Side-chain swaps in a minibinder against a Xanthomonas STAS-like protein

The starting design is a 64-residue minibinder that lays two helices against a mostly loop-built surface of its target, a STAS-like domain-containing protein from Xanthomonas. All structures and effects on binding described here come from computer modelling, with none measured by experiment.

Target sequence: MLTQTMKSTMFNVAKSFSRFPGGRRKDHGQFSGEEFRNKVTIPLLDSYDHVTFDLSGTVGYSSGFLDEAFGEIGKILGISEAKRRVTILAQDDPEAVETVWLRISEASAESR

Starting binder sequence: SILKELKDKVIPLFVNSKKSFDEAIEFMKKNGFSKEEVDEFDDKSSKFIQALSVLLYKMEKELQ

Predicted structure:
Amino acid sequence: MLTQTMKSTMFNVAKSFSRFPGGRRKDHGQFSGEEFRNKVTIPLLDSYDHVTFDLSGTVGYSSGFLDEAFGEIGKILGISEAKRRVTILAQDDPEAVETVWLRISEASAESR
Amino acid sequence: SILKELKDKVIPLFVNSKKSFDEAIEFMKKNGFSKEEVDEFDDKSSKFIQALSVLLYKMEKELQ
């Protein structure tokens, strides 16, 4: 019997990664956007049909962190599939949500 | 405590530096700086932010 179960998860950056997200690249140190992409973003998208990333509770994000952490979703999925499979929450930082989606959109367009 | 006071001074620096660096990068892009110049500034800004991130993480662990 073939049964396909839709799997969803939520990942809270502040609780499960860092309250103090760093810069762009992992070779600068811990908690970079590149580290987040490789350890969290890609593995969760490989394992779940829908992923919610909760960005609330940190002291904030640089655009470099957000670009490296989330932008490649656009290359991997394209913008339409990204919107279907990914939710970005940031109660305390709505501009971060906008930045993430801008970078995903730009990366999707560059892949075409 | 002295450690808590140092943390309280570093958090505003971390937050304000992220904002200021992002604004400077956007300014450079819009005002004719080369991609190489923008990328070099971005890289140095990222290293500074990274150092503050690690410092804040370590200070928070010390307070627990």

On the binder's first helix, F14 rests against target F20 and V59, K18 lies along target G60, Y61 and S62, and D22 hydrogen-bonds to target S63. The second helix follows the target stretch from R19 to F31. Binder D42, D43 and E60 form salt bridges with target R24, R25 and R19, respectively, while binder S46, Q50 and S53 hydrogen-bond to the target backbone.

Swaps always refer to the binder. Each candidate is made from and compared with the parent, the best design up to that point.

The first candidate combines I11R, E26N, Y57E and E60R, and its predicted binding is far weaker. The model finds no reliable placement for it. In the parent, binder Y57 lies against target F31 and binder E60 pairs with target R19, whereas binder I11 and E26 make little contact. Replacing a ring with a carboxylate and facing one arginine with another are both plausible penalties, but their effects cannot be separated. The starting design remains the parent.

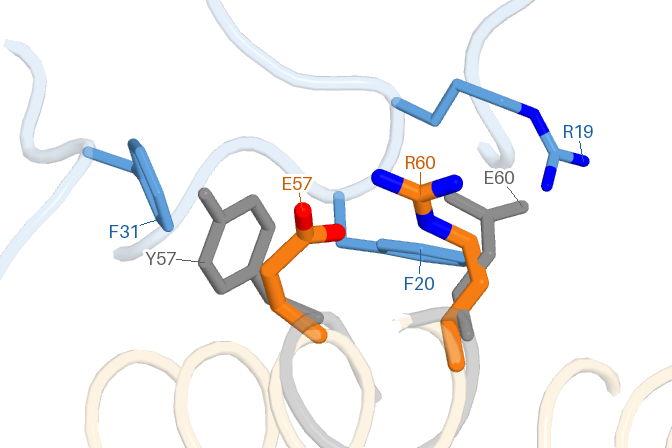
E60R and Y57E are overlaid on the earlier design's pose near target R19, F20 and F31, with old side chains in gray, new ones in orange and target residues in blue. Here and below, any dashes link polar atoms that lie close in one sampled model; the text follows the consensus of the predictions, so the two can differ.

With D43E, predicted binding is essentially unchanged. The longer acid keeps the salt bridge to target R25 and adds a hydrogen bond to target H28. The extra bond brings no evident benefit, and the swap is not kept.

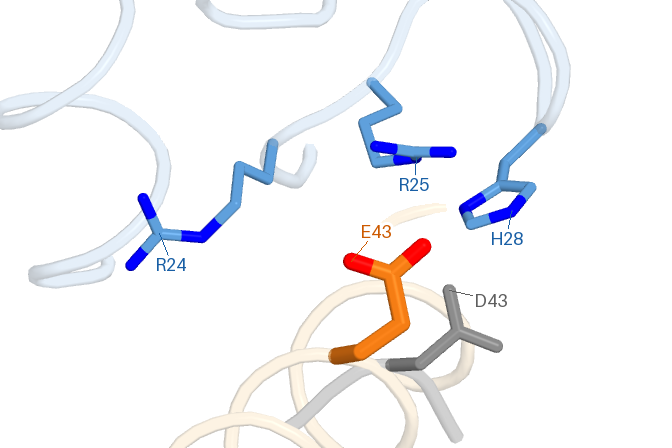
D43E is shown with target R24, R25 and H28.

A candidate carrying K7F, F14Y, S20T and E23S is more likely to bind, by the model. Binder K7 sat near the like-charged target R19, and F7 instead lays a ring against target F20. Binder Y14 retains the contacts with target F20 and V59 and adds a hydrogen bond to the backbone of target P21, while binder I11 now reaches target V59. Binder positions 20 and 23 have no consistent contact before or after. Less repulsion and better nonpolar cover could explain the gain, although no single swap can be credited. This candidate becomes the parent.

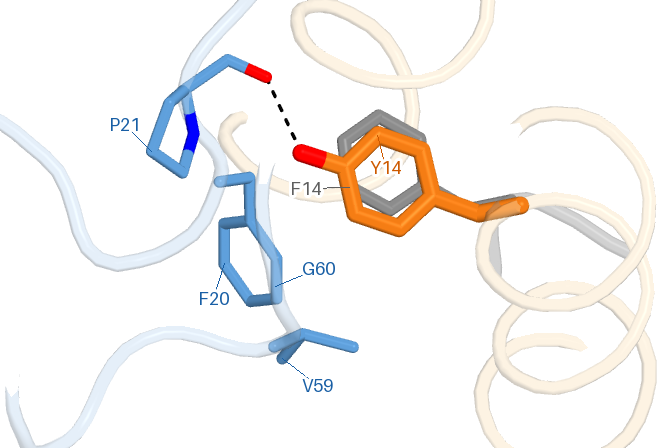
F14Y is shown with target F20, P21, V59 and G60.

D39K makes little difference to predicted binding. The aspartate had no stable contact, and the lysine brings a positive charge close to target R25. A hydrogen bond that the parent makes between binder S46 and target H28 also disappears. Neither change appears costly, and the parent stays.

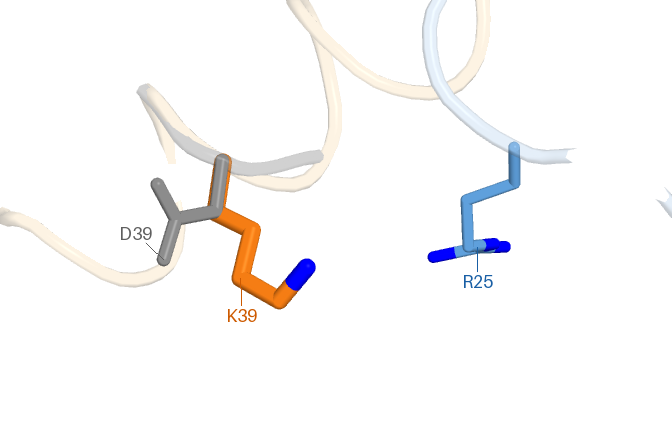
D39K is shown with target R25.

Predicted binding is stronger with S46D. The serine hydrogen-bonded to target H28 and the backbone of target R24. The aspartate keeps both interactions, adds a bond to the backbone of target R25, and fits closely against target G23, R24 and H28. A carboxylate is well suited to accepting bonds from backbone NH groups in a positively charged loop, which probably explains the gain. Binder K18 and S53 lose some packing against target G60 and F20, respectively, but the swap is carried forward.

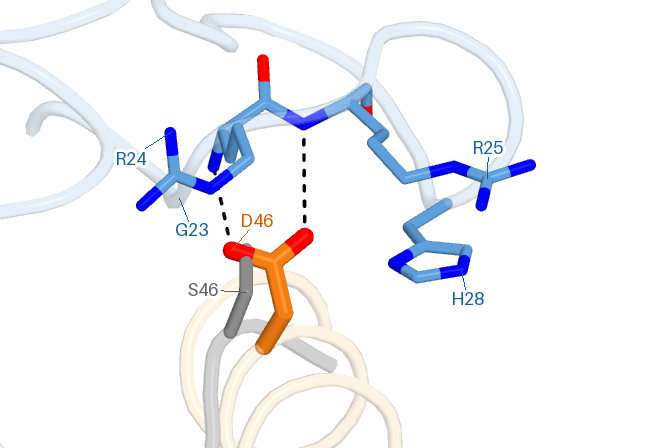
S46D is shown with target G23, R24, R25 and H28.

D43E, applied to this new parent, gives weaker predicted binding. Here binder D43 hydrogen-bonds to target H28, and the glutamate only grazes that residue. The same swap was neutral when the binder had S46, so its effect seems to depend on its surroundings, perhaps because the neighboring D46 leaves a longer acid fewer good positions. D43 is retained.

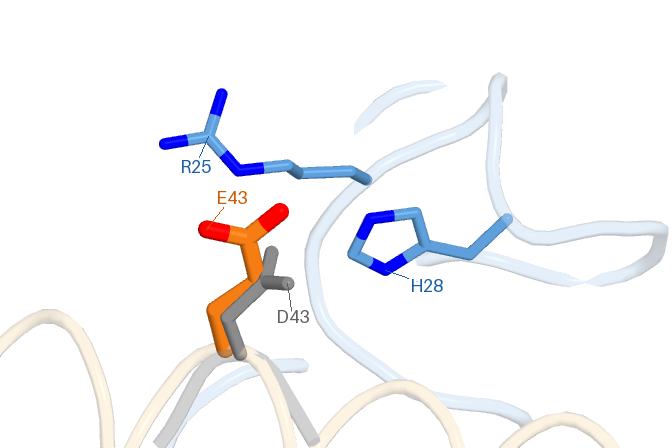
D43E is shown with target R25 and H28.

K18M makes the design more likely to bind, by the model. The lysine hydrogen-bonded to the backbone of target V59 and G60 and lay against target Y61 and S62. Methionine gives up those bonds and settles against target G60, Y61 and S62. A flexible, uncharged chain may cover this surface without the cost of drawing a charged amine out of water. The M18 design is the new parent.

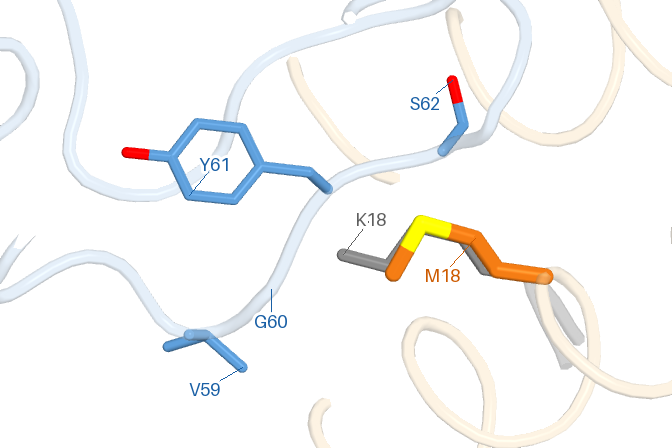
K18M is shown with target V59, G60, Y61 and S62.

Y14L leaves predicted binding about where it was. Leucine loses the tyrosine's contact with target F20 and its bond to target P21, and only brushes target V59. Binder V15, I49 and V54 meanwhile gain contact with target V59, G22 and Q30, respectively, which may compensate. The tyrosine appears replaceable, but it stays in the parent.

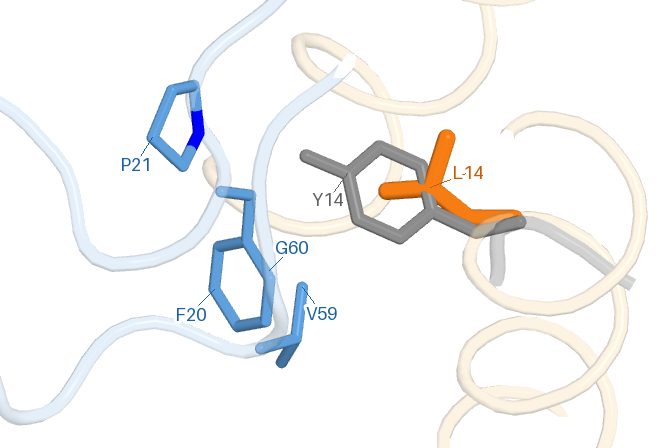
Y14L is shown with target F20, P21, V59 and G60.

For D22E, the model shows no appreciable change in binding. The aspartate's hydrogen bond to target S63 gives way to a marginal contact, suggesting that this bond contributes little. The swap is not adopted.

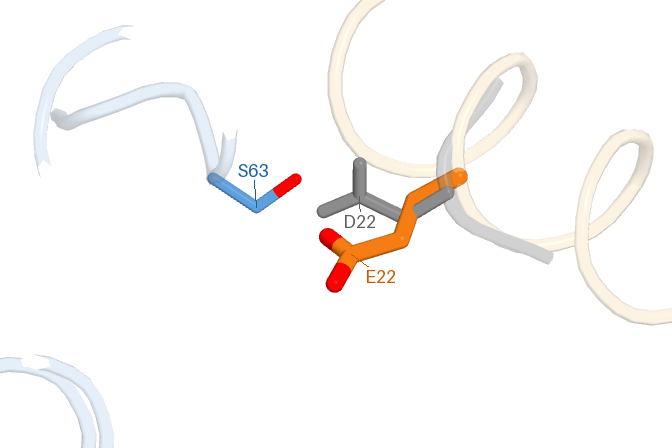
D22E is shown with target S63.

E60S is neutral for predicted binding. The glutamate touched target R19 and F20 and formed a salt bridge with the arginine, while serine keeps only the F20 contact. The ion pair thus seems dispensable, as is common where water competes for both charges. The parent keeps E60.

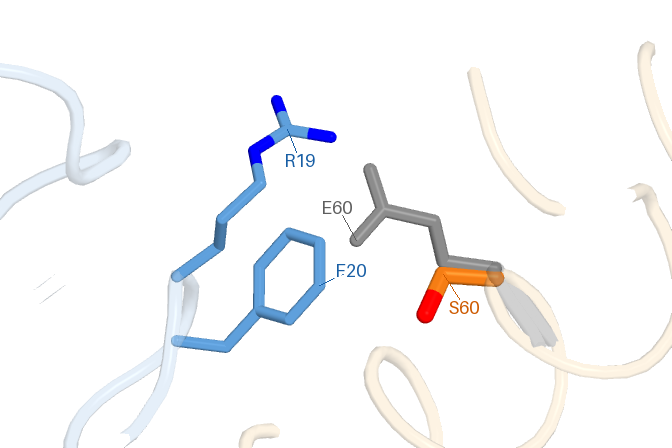
E60S is shown with target R19 and F20.

The D22H candidate is about as likely to bind as the parent, by the model. Histidine preserves the hydrogen bond to target S63 and also rests against that residue. A negative charge is apparently not required here, but the ring offers no advantage and is not kept.

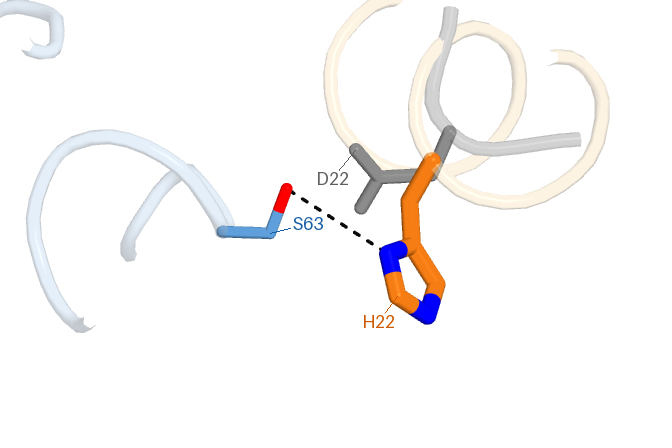
D22H is shown with target S63.

With D22N, predicted binding is weaker. Asparagine retains the hydrogen bond to target S63, adds one to its backbone and makes closer contact with it. These contacts do not explain the decline, and loss of charge alone is an unconvincing cause because histidine was tolerated. The parent is unchanged.

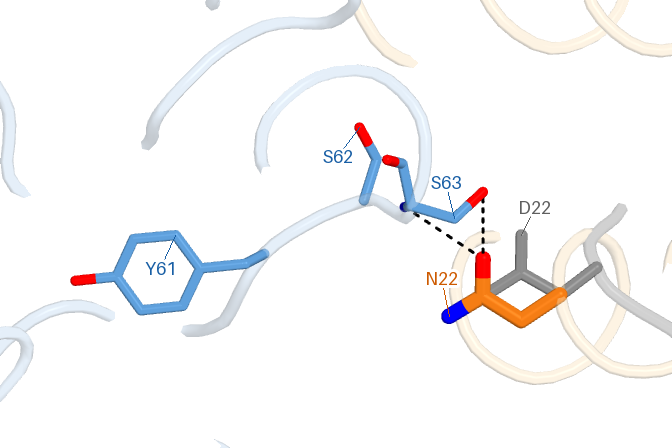
D22N is shown with target Y61, S62 and S63.

I11V has little effect on predicted binding. Isoleucine reached both target F20 and V59, whereas valine, one carbon smaller, makes only glancing contact with V59. A small loss of nonpolar bulk seems acceptable at this position. I11 remains in place.

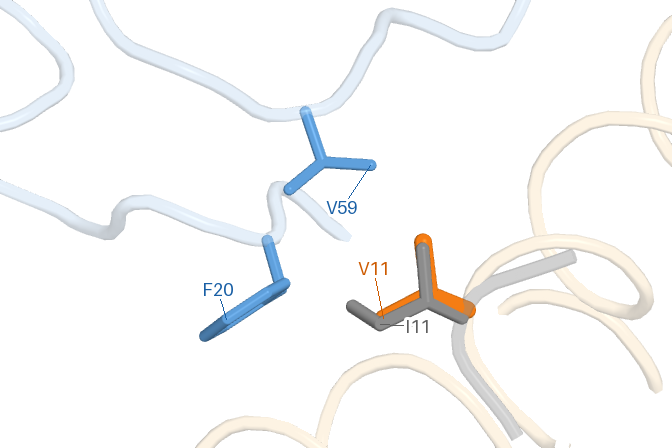
I11V is shown with target F20 and V59.

Together, Y14A, D46P, K47D and E60V make the design much less likely to bind, by the model. No dependable pose emerges, so only the old contacts are known. The swaps remove the binder's ring beside target F20 and V59, its carboxylate at the target R24–R25 backbone, its lysine against target H28 and its salt bridge to target R19. Proline may also distort the second helix. Since Y14L and E60S were tolerated, suspicion falls more on positions 46 and 47, though neither swap is tested alone. The candidate is discarded.

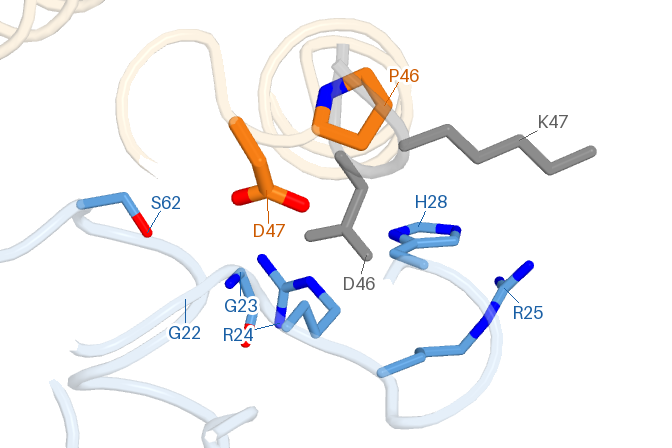
D46P and K47D are shown with target G22, G23, R24, R25, H28 and S62.

Predicted binding is far weaker for the combination of F7Y, I11S, V54P and L56A. Binder Y7 and A56 still touch target F20, and binder P54 meets target Q30 more fully than valine did, but binder S11 loses the contacts with target F20 and V59. Binder Q50 and S53 lose their bonds to the backbone of target Q30 and G22, respectively, although binder V15, I49 and Q50 gain some packing. Thinner nonpolar cover and a mid-helix proline are both possible causes. None of the swaps is kept.

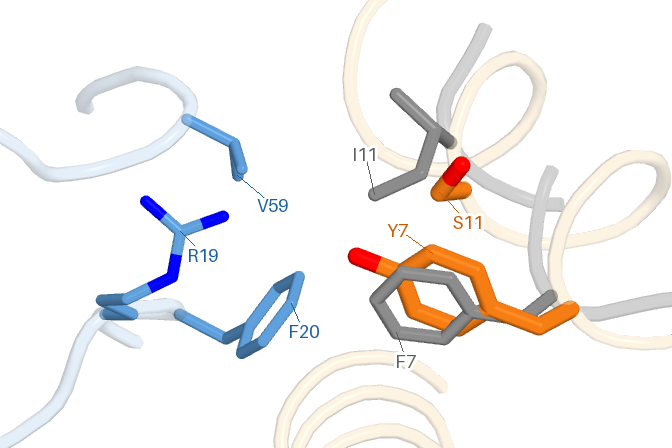
F7Y and I11S are shown with target R19, F20 and V59.

The set D46Y, Q50D, S53W and Y57F gives much weaker predicted binding. The model cannot settle on a bound arrangement. In the parent, binder D46, Q50 and S53 all hydrogen-bond to the target loop's backbone, and binder Y57 rests on target F31. Large rings at 46 and 53 may not fit so close to the main chain, and an aspartate at 50 may be too short and too highly charged for its site. The individual effects are unresolved, and the parent stands.

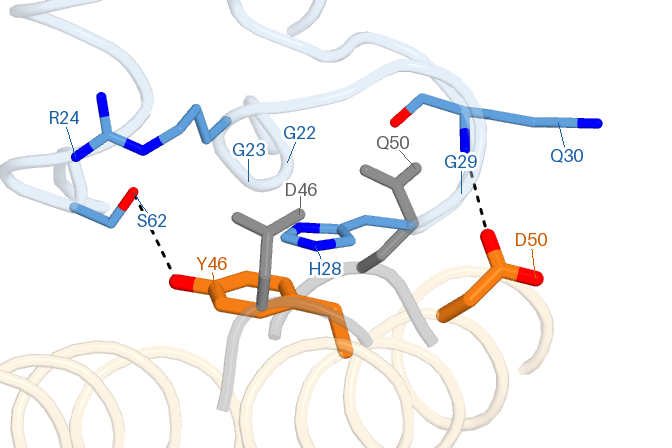
Q50D and D46Y are shown with target G22, G23, R24, H28, G29, Q30 and S62.

A candidate with I11L, Q50H, S53V and L56F is far less likely to bind, by the model. Binder H50 keeps the glutamine's backbone bonds to target G23 and Q30, adds one to target R25 and touches more of the loop. Binder F56 stays on target F20, and binder D43 gains a salt bridge to target R25. However, binder V53 cannot make the serine's bonds to the backbone of target F20 and G22, and meets target F31 instead. Binder positions 11 and 14 also lose contact with target F20, as does binder E60 some of its contact with target R19. A poorer fit around target F20 may outweigh the gains, though no swap is isolated. The candidate is set aside.

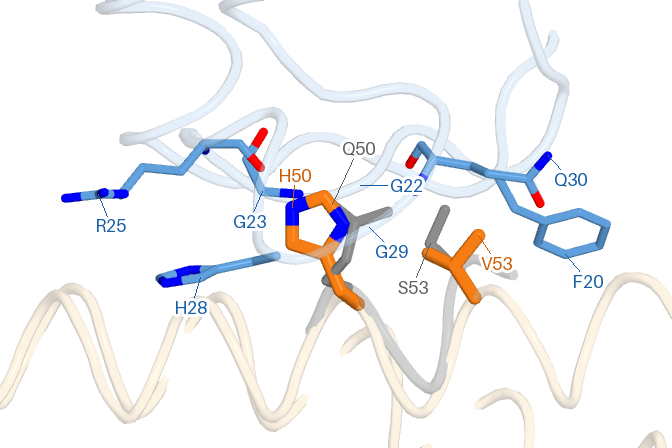
Q50H and S53V are shown with target F20, G22, G23, R25, H28, G29 and Q30.

Q50L leaves predicted binding much the same. Leucine cannot hydrogen-bond to the backbone of target G23 and Q30, but it maintains contact with target H28 and G29 and extends it to target G22, G23 and S32. Elsewhere, binder D43 pairs with target R25, and binder I49 and V54 close in on target G22 and Q30. Better packing apparently offsets the lost bonds. The parent retains Q50.

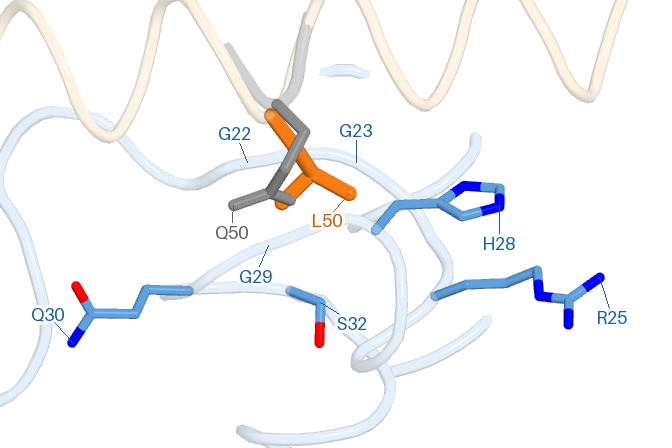
Q50L is shown with target G22, G23, R25, H28, G29, Q30 and S32.

With K47R, predicted binding holds steady. Arginine lies against target H28 as lysine did and adds a hydrogen bond to it. Either long, basic side chain seems adequate, and the swap is not carried forward.

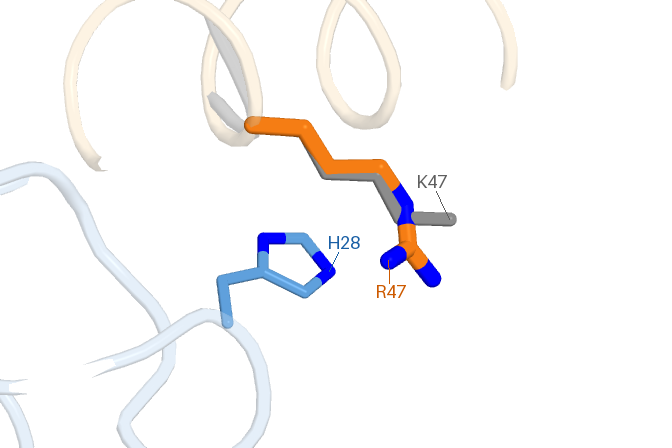
K47R is shown with target H28.

The best design overall is the parent established by K18M, which differs from the start by K7F, F14Y, K18M, S20T, E23S and S46D. Its predicted binding is far stronger than that of the starting design, and the model is confident of its interface.

Final binder sequence: SILKELFDKVIPLYVNSMKTFDSAIEFMKKNGFSKEEVDEFDDKSDKFIQALSVLLYKMEKELQ

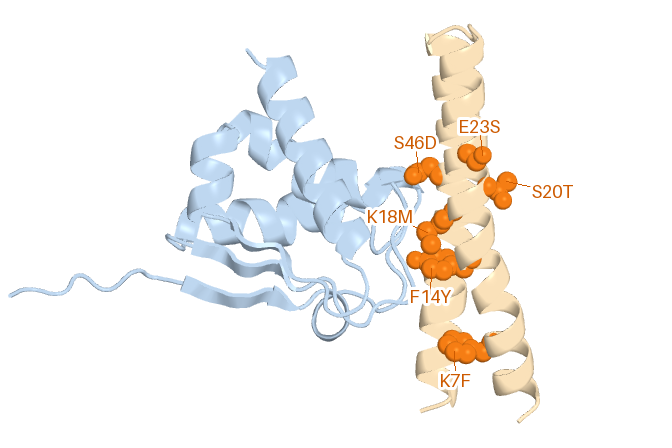
The final complex is shown with the target in pale blue, the binder in pale orange and the side chains that differ from the start as orange spheres.

For this target, the predictions favor a binder that combines nonpolar cover with a close polar fit to loop backbone. The best-supported choices, each tested alone, are aspartate at binder position 46, facing the target R24–R25 backbone and H28, and methionine at 18, along target G60 to S62. Around target F20 and V59, the favored design places the largely nonpolar F7, I11, Y14 and L56, with valine tolerated at 11 and leucine at 14. Its small S53 bonds to the backbone of target F20 and G22, and its Y57 meets target F31, although these two are only ever swapped in combination.

Binder position 50 accepts glutamine or leucine, 47 lysine or arginine, 60 glutamate or serine, and 22 aspartate, glutamate or histidine. The binder's salt bridge from D42 to target R24 is present but untested. The predictions argue against asparagine at 22, and against glutamate at 43 once D46 is in place. More tentatively, because the evidence comes from combined swaps, they disfavor prolines in the second helix, bulky residues at 46 and 53, stripping nonpolar cover from target F20 and V59, and a positive charge facing target R19. An added hydrogen bond does not by itself ensure stronger predicted binding.